# An antibody Fv against an archaeal YhbY family protein

A methionine at the very tip of the target chain reached in between the antibody's two variable domains. That target was a YhbY family RNA-binding protein from the DPANN group, possibly just one domain of it.

Target sequence: MNLFAAKFQIGKQGVTDGVINSLNNAMKSHRQVRVSVLKSATRNREELKKIAENLKNKIKYKTSCRVIGYTIILIKTK

Starting Fv: VH: QVQLQQSGAELAKPGASVNLSCKASGYTNSIIYVHWVKQRPGQGLEWIGYIALGFDVTSYNQQFKDKATLTADKSSSTAYMQLSRLTYEDSSVYYCARIEIPIDDDGGVEVVWGTGTTVTVSS VL: DVLMTQIPLSLPVSLGDQASISCRSSQNLINSDGENHLEWYLQKPGQSPKLLIYKASNRYSGVPDRFSGSGSGTDFTLKISRVEAEDLGVYYCFQDYQDPYTFGSGTKLEIK

Every structure and outcome here was computed, with binding judged from models rather than measured. HC and LC mark the antibody's heavy and light chains, each numbered sequentially. Residues without a chain label are the target's.

## 1. HC Y33Q and LC S32L

We began with HC Y33, which lay against N2 and hydrogen-bonded to Q32, and LC S32, which touched N25. Predicted affinity turned out lower. The glutamine bonded to N2 but lost Q32, while the leucine only grazed S29. Losing the ring probably cost useful surface.

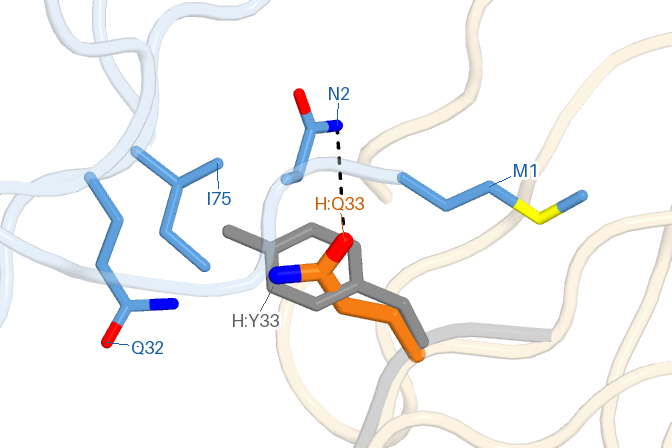
HC Y33Q near N2 and Q32, with the old side chain gray, the new one orange and target residues blue. In every panel, a dashed line is a polar contact in that particular model; the text follows the consensus of the predictions, so the two can differ.

## 2. HC I31F and HC D106G

In CDR-H1, HC I31 rested on Q32 and I73; in CDR-H3, HC D106 formed a salt bridge with K7. The predicted verdict was strongly destabilizing. No reliable complex emerged, so the cause stayed open, although glycine could not have kept that bridge.

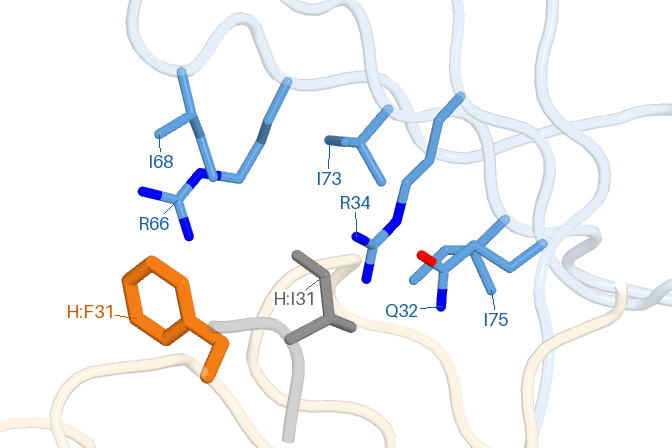
HC I31F overlaid on the earlier pose, near Q32 and I73.

## 3. HC F55Y and LC H37E

HC F55, in CDR-H2, covered S64, R66, I73 and I75, while LC H37 touched S29. Together, these mutations were a predicted setback. The tyrosine kept a backbone bond to S64 but no longer nestled against it, and the glutamate scarcely reached S29. Both positions seemed to fit less snugly.

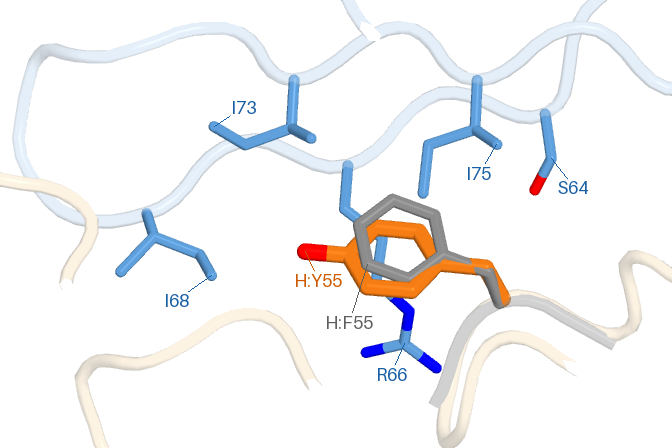
HC F55Y beside S64, R66, I73 and I75.

## 4. HC A52I and HC F55R

This variant changed that same phenylalanine and HC A52, which skimmed I75. Against the running best, its modelled hold was far looser, with no dependable placement. Arginine might have repelled R66, or isoleucine crowded the loop.

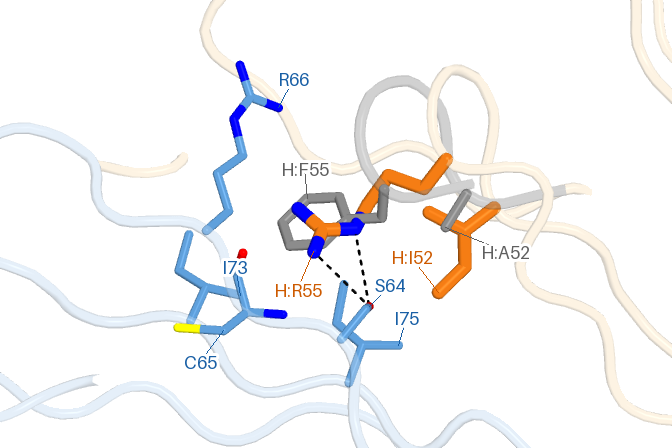
HC A52I and HC F55R near R66, I73 and I75.

## 5. HC I103V and HC D104S

In CDR-H3, HC I103 touched I68 and bonded to R34 through its backbone; HC D104 brushed R34. Predicted affinity came out higher, making this the running best. The valine kept both interactions and added T71 and I73, while the serine made no lasting contact. A shorter side chain may have settled better onto the strands.

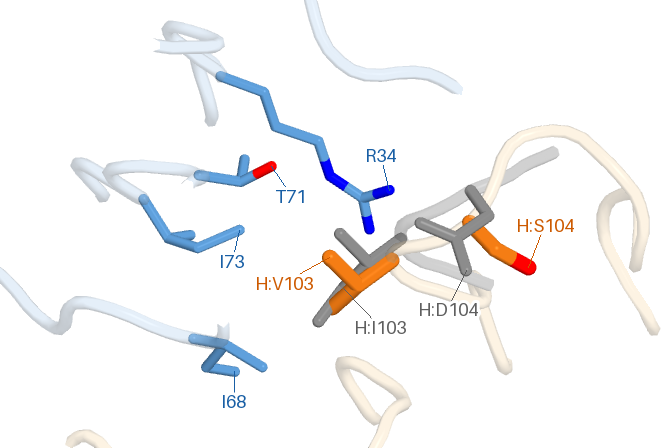
HC I103V and HC D104S near R34, I68, T71 and I73.

## 6. HC G54W and HC F55T

HC G54 made a backbone bond to R66, next to the HC F55 ring. The computed verdict was heavily destabilizing. Tryptophan leaned on R66 without that bond, and threonine touched only S64. Giving up the ring's cover of I73 and I75 was a likely cost.

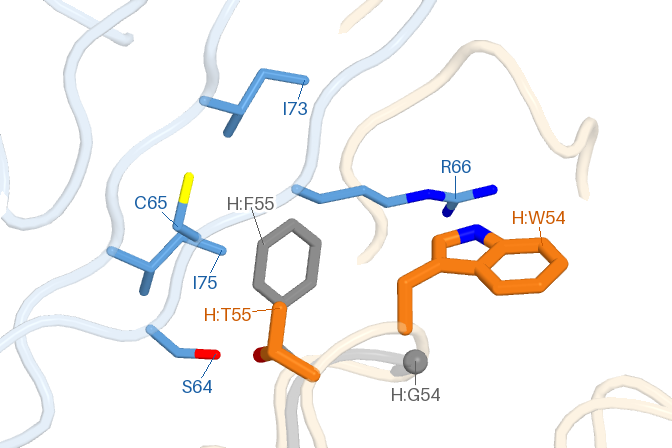
HC G54W and HC F55T near S64, R66, I73 and I75.

## 7. HC A97M and LC D96V

Now to the methionine. HC A97 grazed M1, while LC D96, in CDR-L3, touched it and bonded to the backbone of M1 and N2. The pair was a major predicted setback. Neither replacement engaged M1 appreciably, and HC H35 lost its bond there. The target's amino terminus probably needed polar partners.

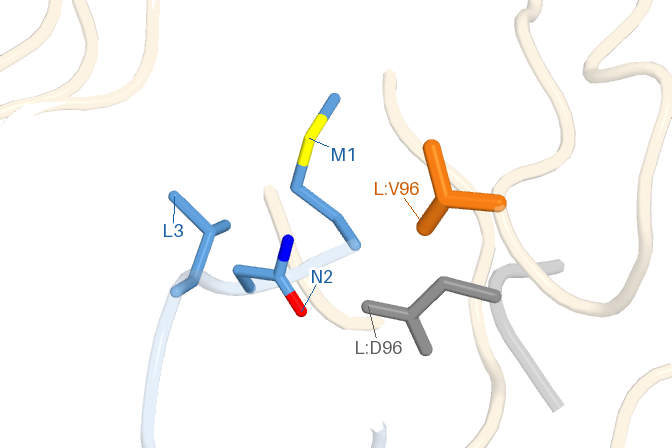
LC D96V near M1, N2 and L3.

## 8. HC I101V and HC P102Y

Both original CDR-H3 residues made backbone bonds to R34, and HC I101 also lay against L3 and R34. The variant's predicted grip was much looser than that of the running best. No trustworthy arrangement appeared; replacing proline may have disturbed the loop's shape.

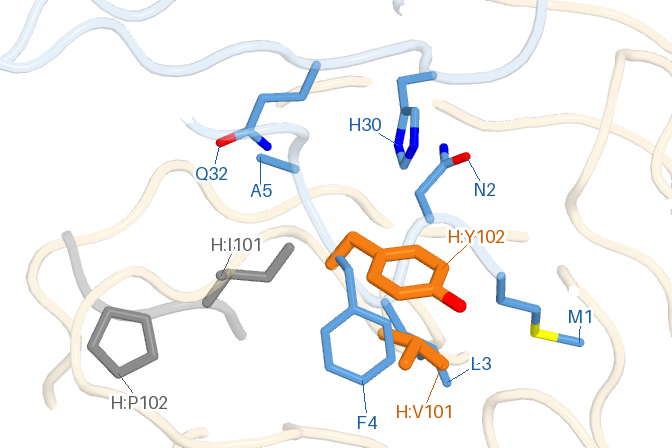
HC I101V and HC P102Y overlaid on the earlier pose, near L3, F4 and Q32.

## 9. LC D33K and LC F94G

LC D33 brushed H30 from CDR-L1, and LC F94 lined the pocket around M1. Computed affinity fell. The lysine bonded to the backbone of K7, but glycine offered M1 no stable contact. The new bond perhaps could not repay a missing pocket wall.

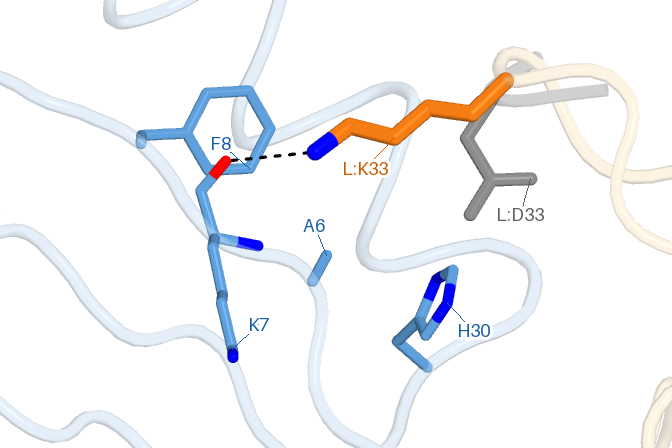
LC D33K near K7 and H30.

## 10. HC V57I and LC N31K

HC V57 sat against I75 and T77, and LC N31 lightly touched S29 and H30. The prediction was sharply destabilizing for binding. Without a credible complex, there were no contacts to explain why.

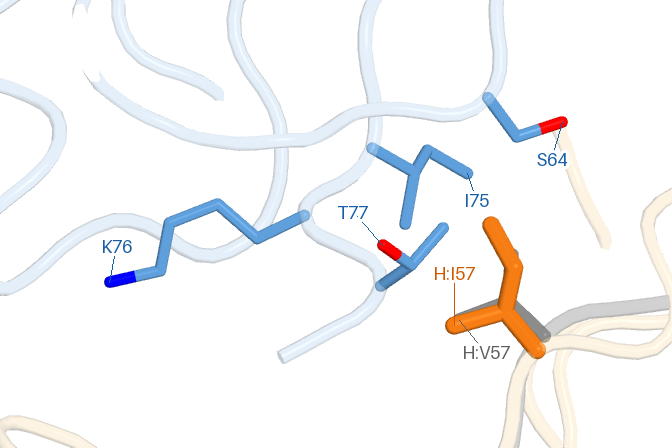
HC V57I overlaid on the earlier pose, near I75 and T77.

## 11. HC N29L and LC N31D

HC N29 just reached I68, and LC N31 was again at the edge of S29 and H30. These mutations were a large setback in the model, which could not settle on a placement. Such faint original contacts left the loss unexplained.

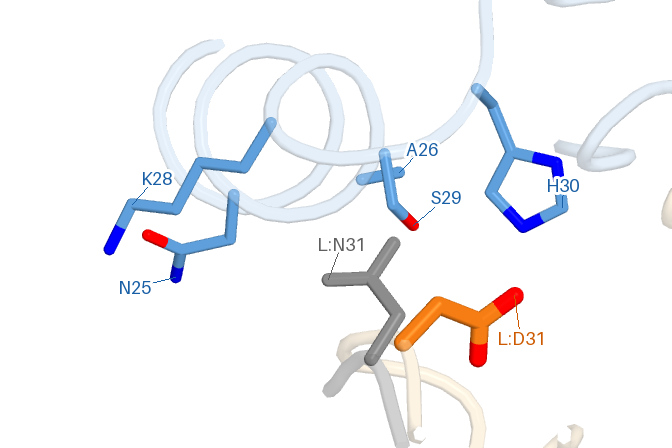
LC N31D overlaid on the earlier pose, near S29 and H30.

## 12. HC G54K and HC V109D

HC G54 supplied its backbone bond to R66, while HC V109 lay against L3 and F4. The modelled hold was far looser than that of the running best. Lysine kept the bond, but aspartate lost F4. Positive charge beside arginine and negative charge beside hydrophobic residues were both plausible penalties.

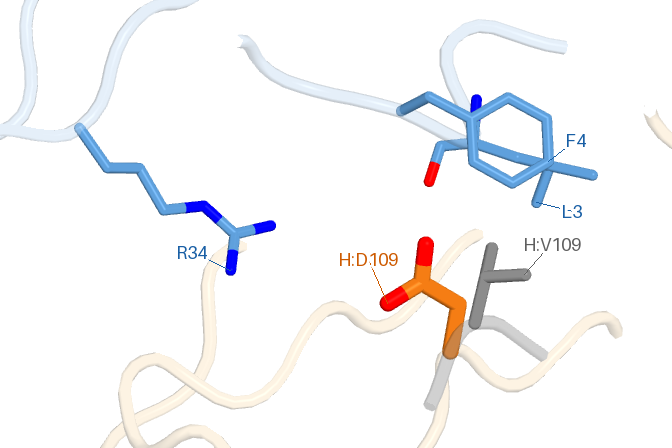
HC V109D near L3 and F4.

## 13. HC V109L and LC N31Y

Here larger side chains replaced the valine beside L3 and F4 and the asparagine beside S29 and H30. Predicted affinity dropped steeply, and no convincing complex formed. All three LC N31 replacements had ended this way, suggesting a structural role, though each had a companion mutation.

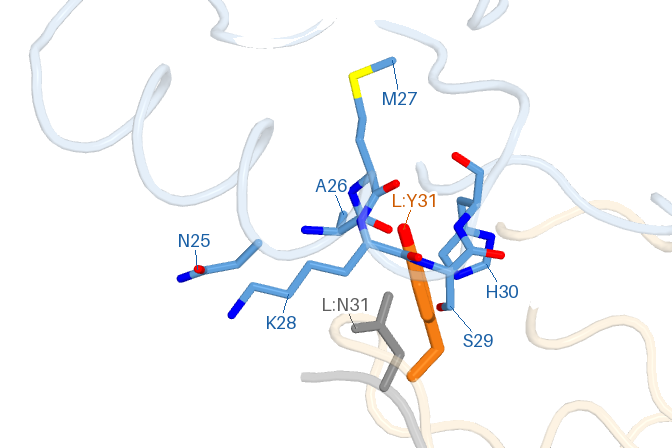
LC N31Y overlaid on the earlier pose, near S29 and H30.

## 14. LC Y97L and LC Y101D

In CDR-L3, LC Y97 rested on S29, and LC Y101 touched and hydrogen-bonded to N2. The computed verdict was stabilizing, and this became the running best. Leucine kept the S29 contact, while aspartate formed a salt bridge with R31, already a partner of LC D99. LC S32 also gained bonds to S29. Better charge matching was a likely contributor.

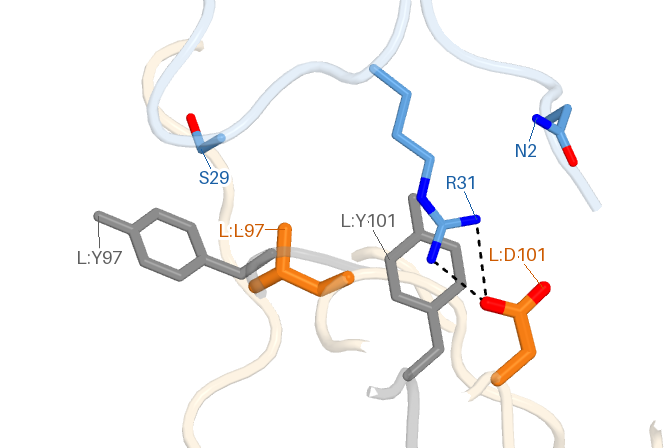
LC Y97L and LC Y101D near N2, S29 and R31.

## 15. HC Y33F and HC F55W

HC Y33 now touched N2 and I75 and bonded to Q32; HC F55 still covered S64, R66, I73 and I75. The pair was a predicted setback. Tryptophan added C65, but the new phenylalanine retained only I75. Like the earlier glutamine, it lost the Q32 bond, hinting that the tyrosine hydroxyl mattered.

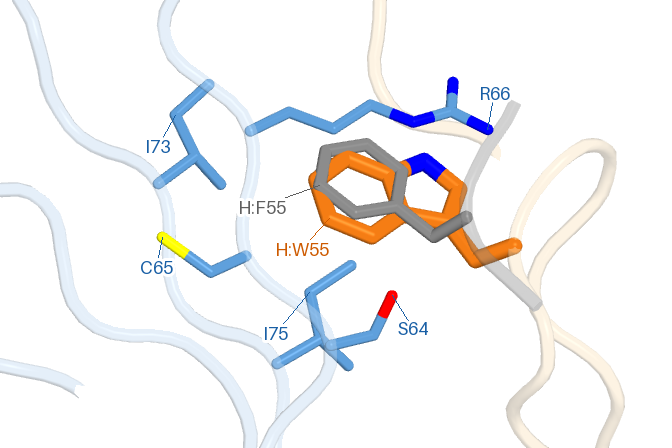
HC F55W beside S64, C65, R66, I73 and I75.

## 16. HC I31Y and LC D33S

By this point HC I31 lay against R34 and I73, and LC D33 touched and bonded to H30. The variant's predicted hold was far firmer, and it took over as the running best. Tyrosine bonded to Q32 and R34 while spreading across R34, I68, I73 and I75; serine kept the H30 bond. A ring with a polar tip seemed well matched to this mixed surface.

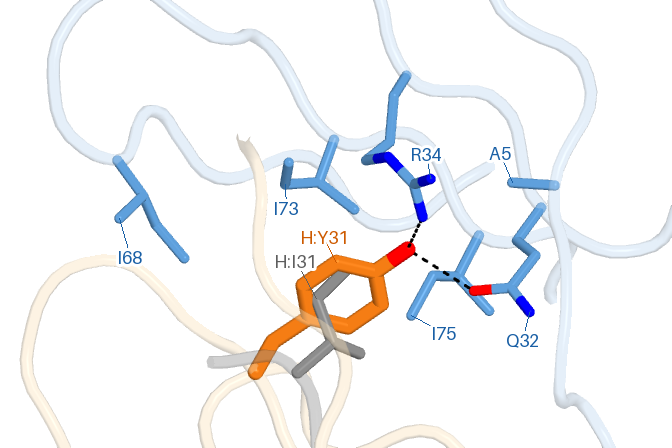
HC I31Y among Q32, R34, I68, I73 and I75.

## 17. HC A52I and LC H37Y

HC A52 skimmed I75, and LC H37 now rested on F4. Modelled affinity turned out much lower. Isoleucine met I75, but HC Y33 and HC V57 lost it, and HC Y31 lost its R34 bond. The new tyrosine traded F4 for a bond to H30. Extra bulk may have displaced well-seated neighbors.

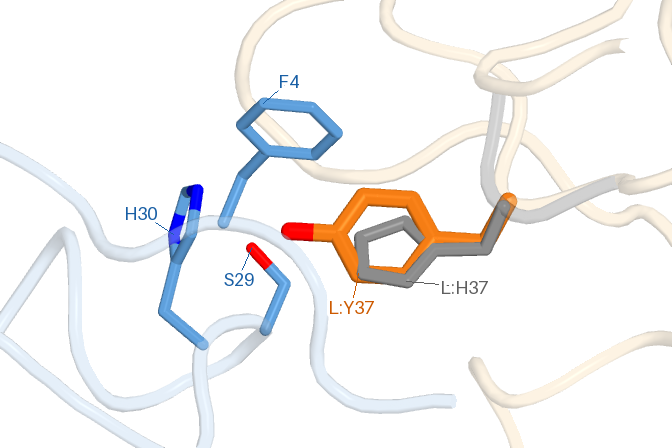
LC H37Y near F4, S29 and H30.

## 18. HC Y31L and LC S32Y

HC Y31 spanned the strands and bonded to Q32 and R34, while LC S32 bonded to S29. The predicted verdict was strongly destabilizing. Leucine only grazed Q32, I73 and I75; the new tyrosine reached N25 but gave up the side-chain bond to S29. Losing the broad HC Y31 contact probably weighed most.

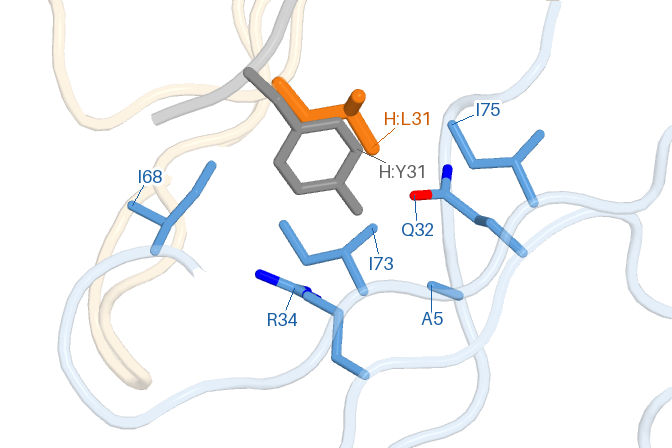
HC Y31L near Q32, R34, I73 and I75.

## What this target wants from a binder

The best design came from variant 16 and was predicted to bind far better than the start. It carried HC I31Y, I103V and D104S with LC D33S, Y97L and Y101D.

Final Fv: VH: QVQLQQSGAELAKPGASVNLSCKASGYTNSYIYVHWVKQRPGQGLEWIGYIALGFDVTSYNQQFKDKATLTADKSSSTAYMQLSRLTYEDSSVYYCARIEIPVSDDGGVEVVWGTGTTVTVSS VL: DVLMTQIPLSLPVSLGDQASISCRSSQNLINSSGENHLEWYLQKPGQSPKLLIYKASNRYSGVPDRFSGSGSGTDFTLKISRVEAEDLGVYYCFQDLQDPDTFGSGTKLEIK

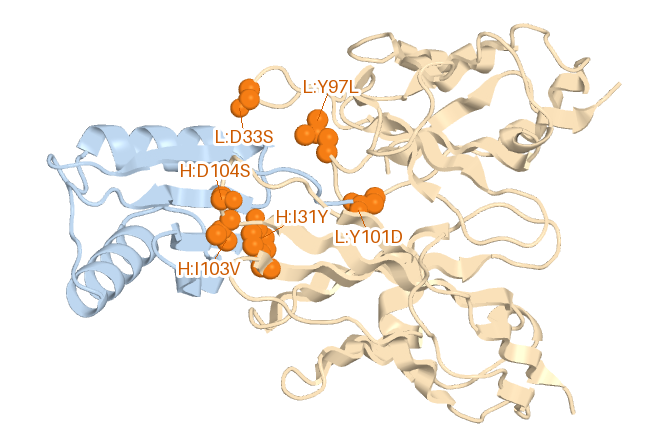
The final complex, with the target pale blue, the binder pale orange and changed side chains as orange spheres.

Mutations always came in pairs, so individual roles remained inferences. Around M1, the predictions favored a hydrophobic lining, including LC F94, with LC D96, LC E39 and HC H35 bonding to the backbone. L3 and F4 suited nonpolar neighbors such as HC V109.

On the strands, the models favored tyrosines at HC 31 and 33 for bonds to Q32 and R34, with phenylalanine at HC 55 and valines at HC 57 and 103 covering the patch around I68, I73 and I75. Aspartates at LC 99 and 101 matched R31, HC D105 matched K7, and serines at LC 32 and 33 served S29 and H30.

The predictions argued against added bulk at HC 52 and 54, positive charge near R66, replacing LC N31 or the HC I101–P102 pair, and stripping the methionine's pocket of its rings or polar partners.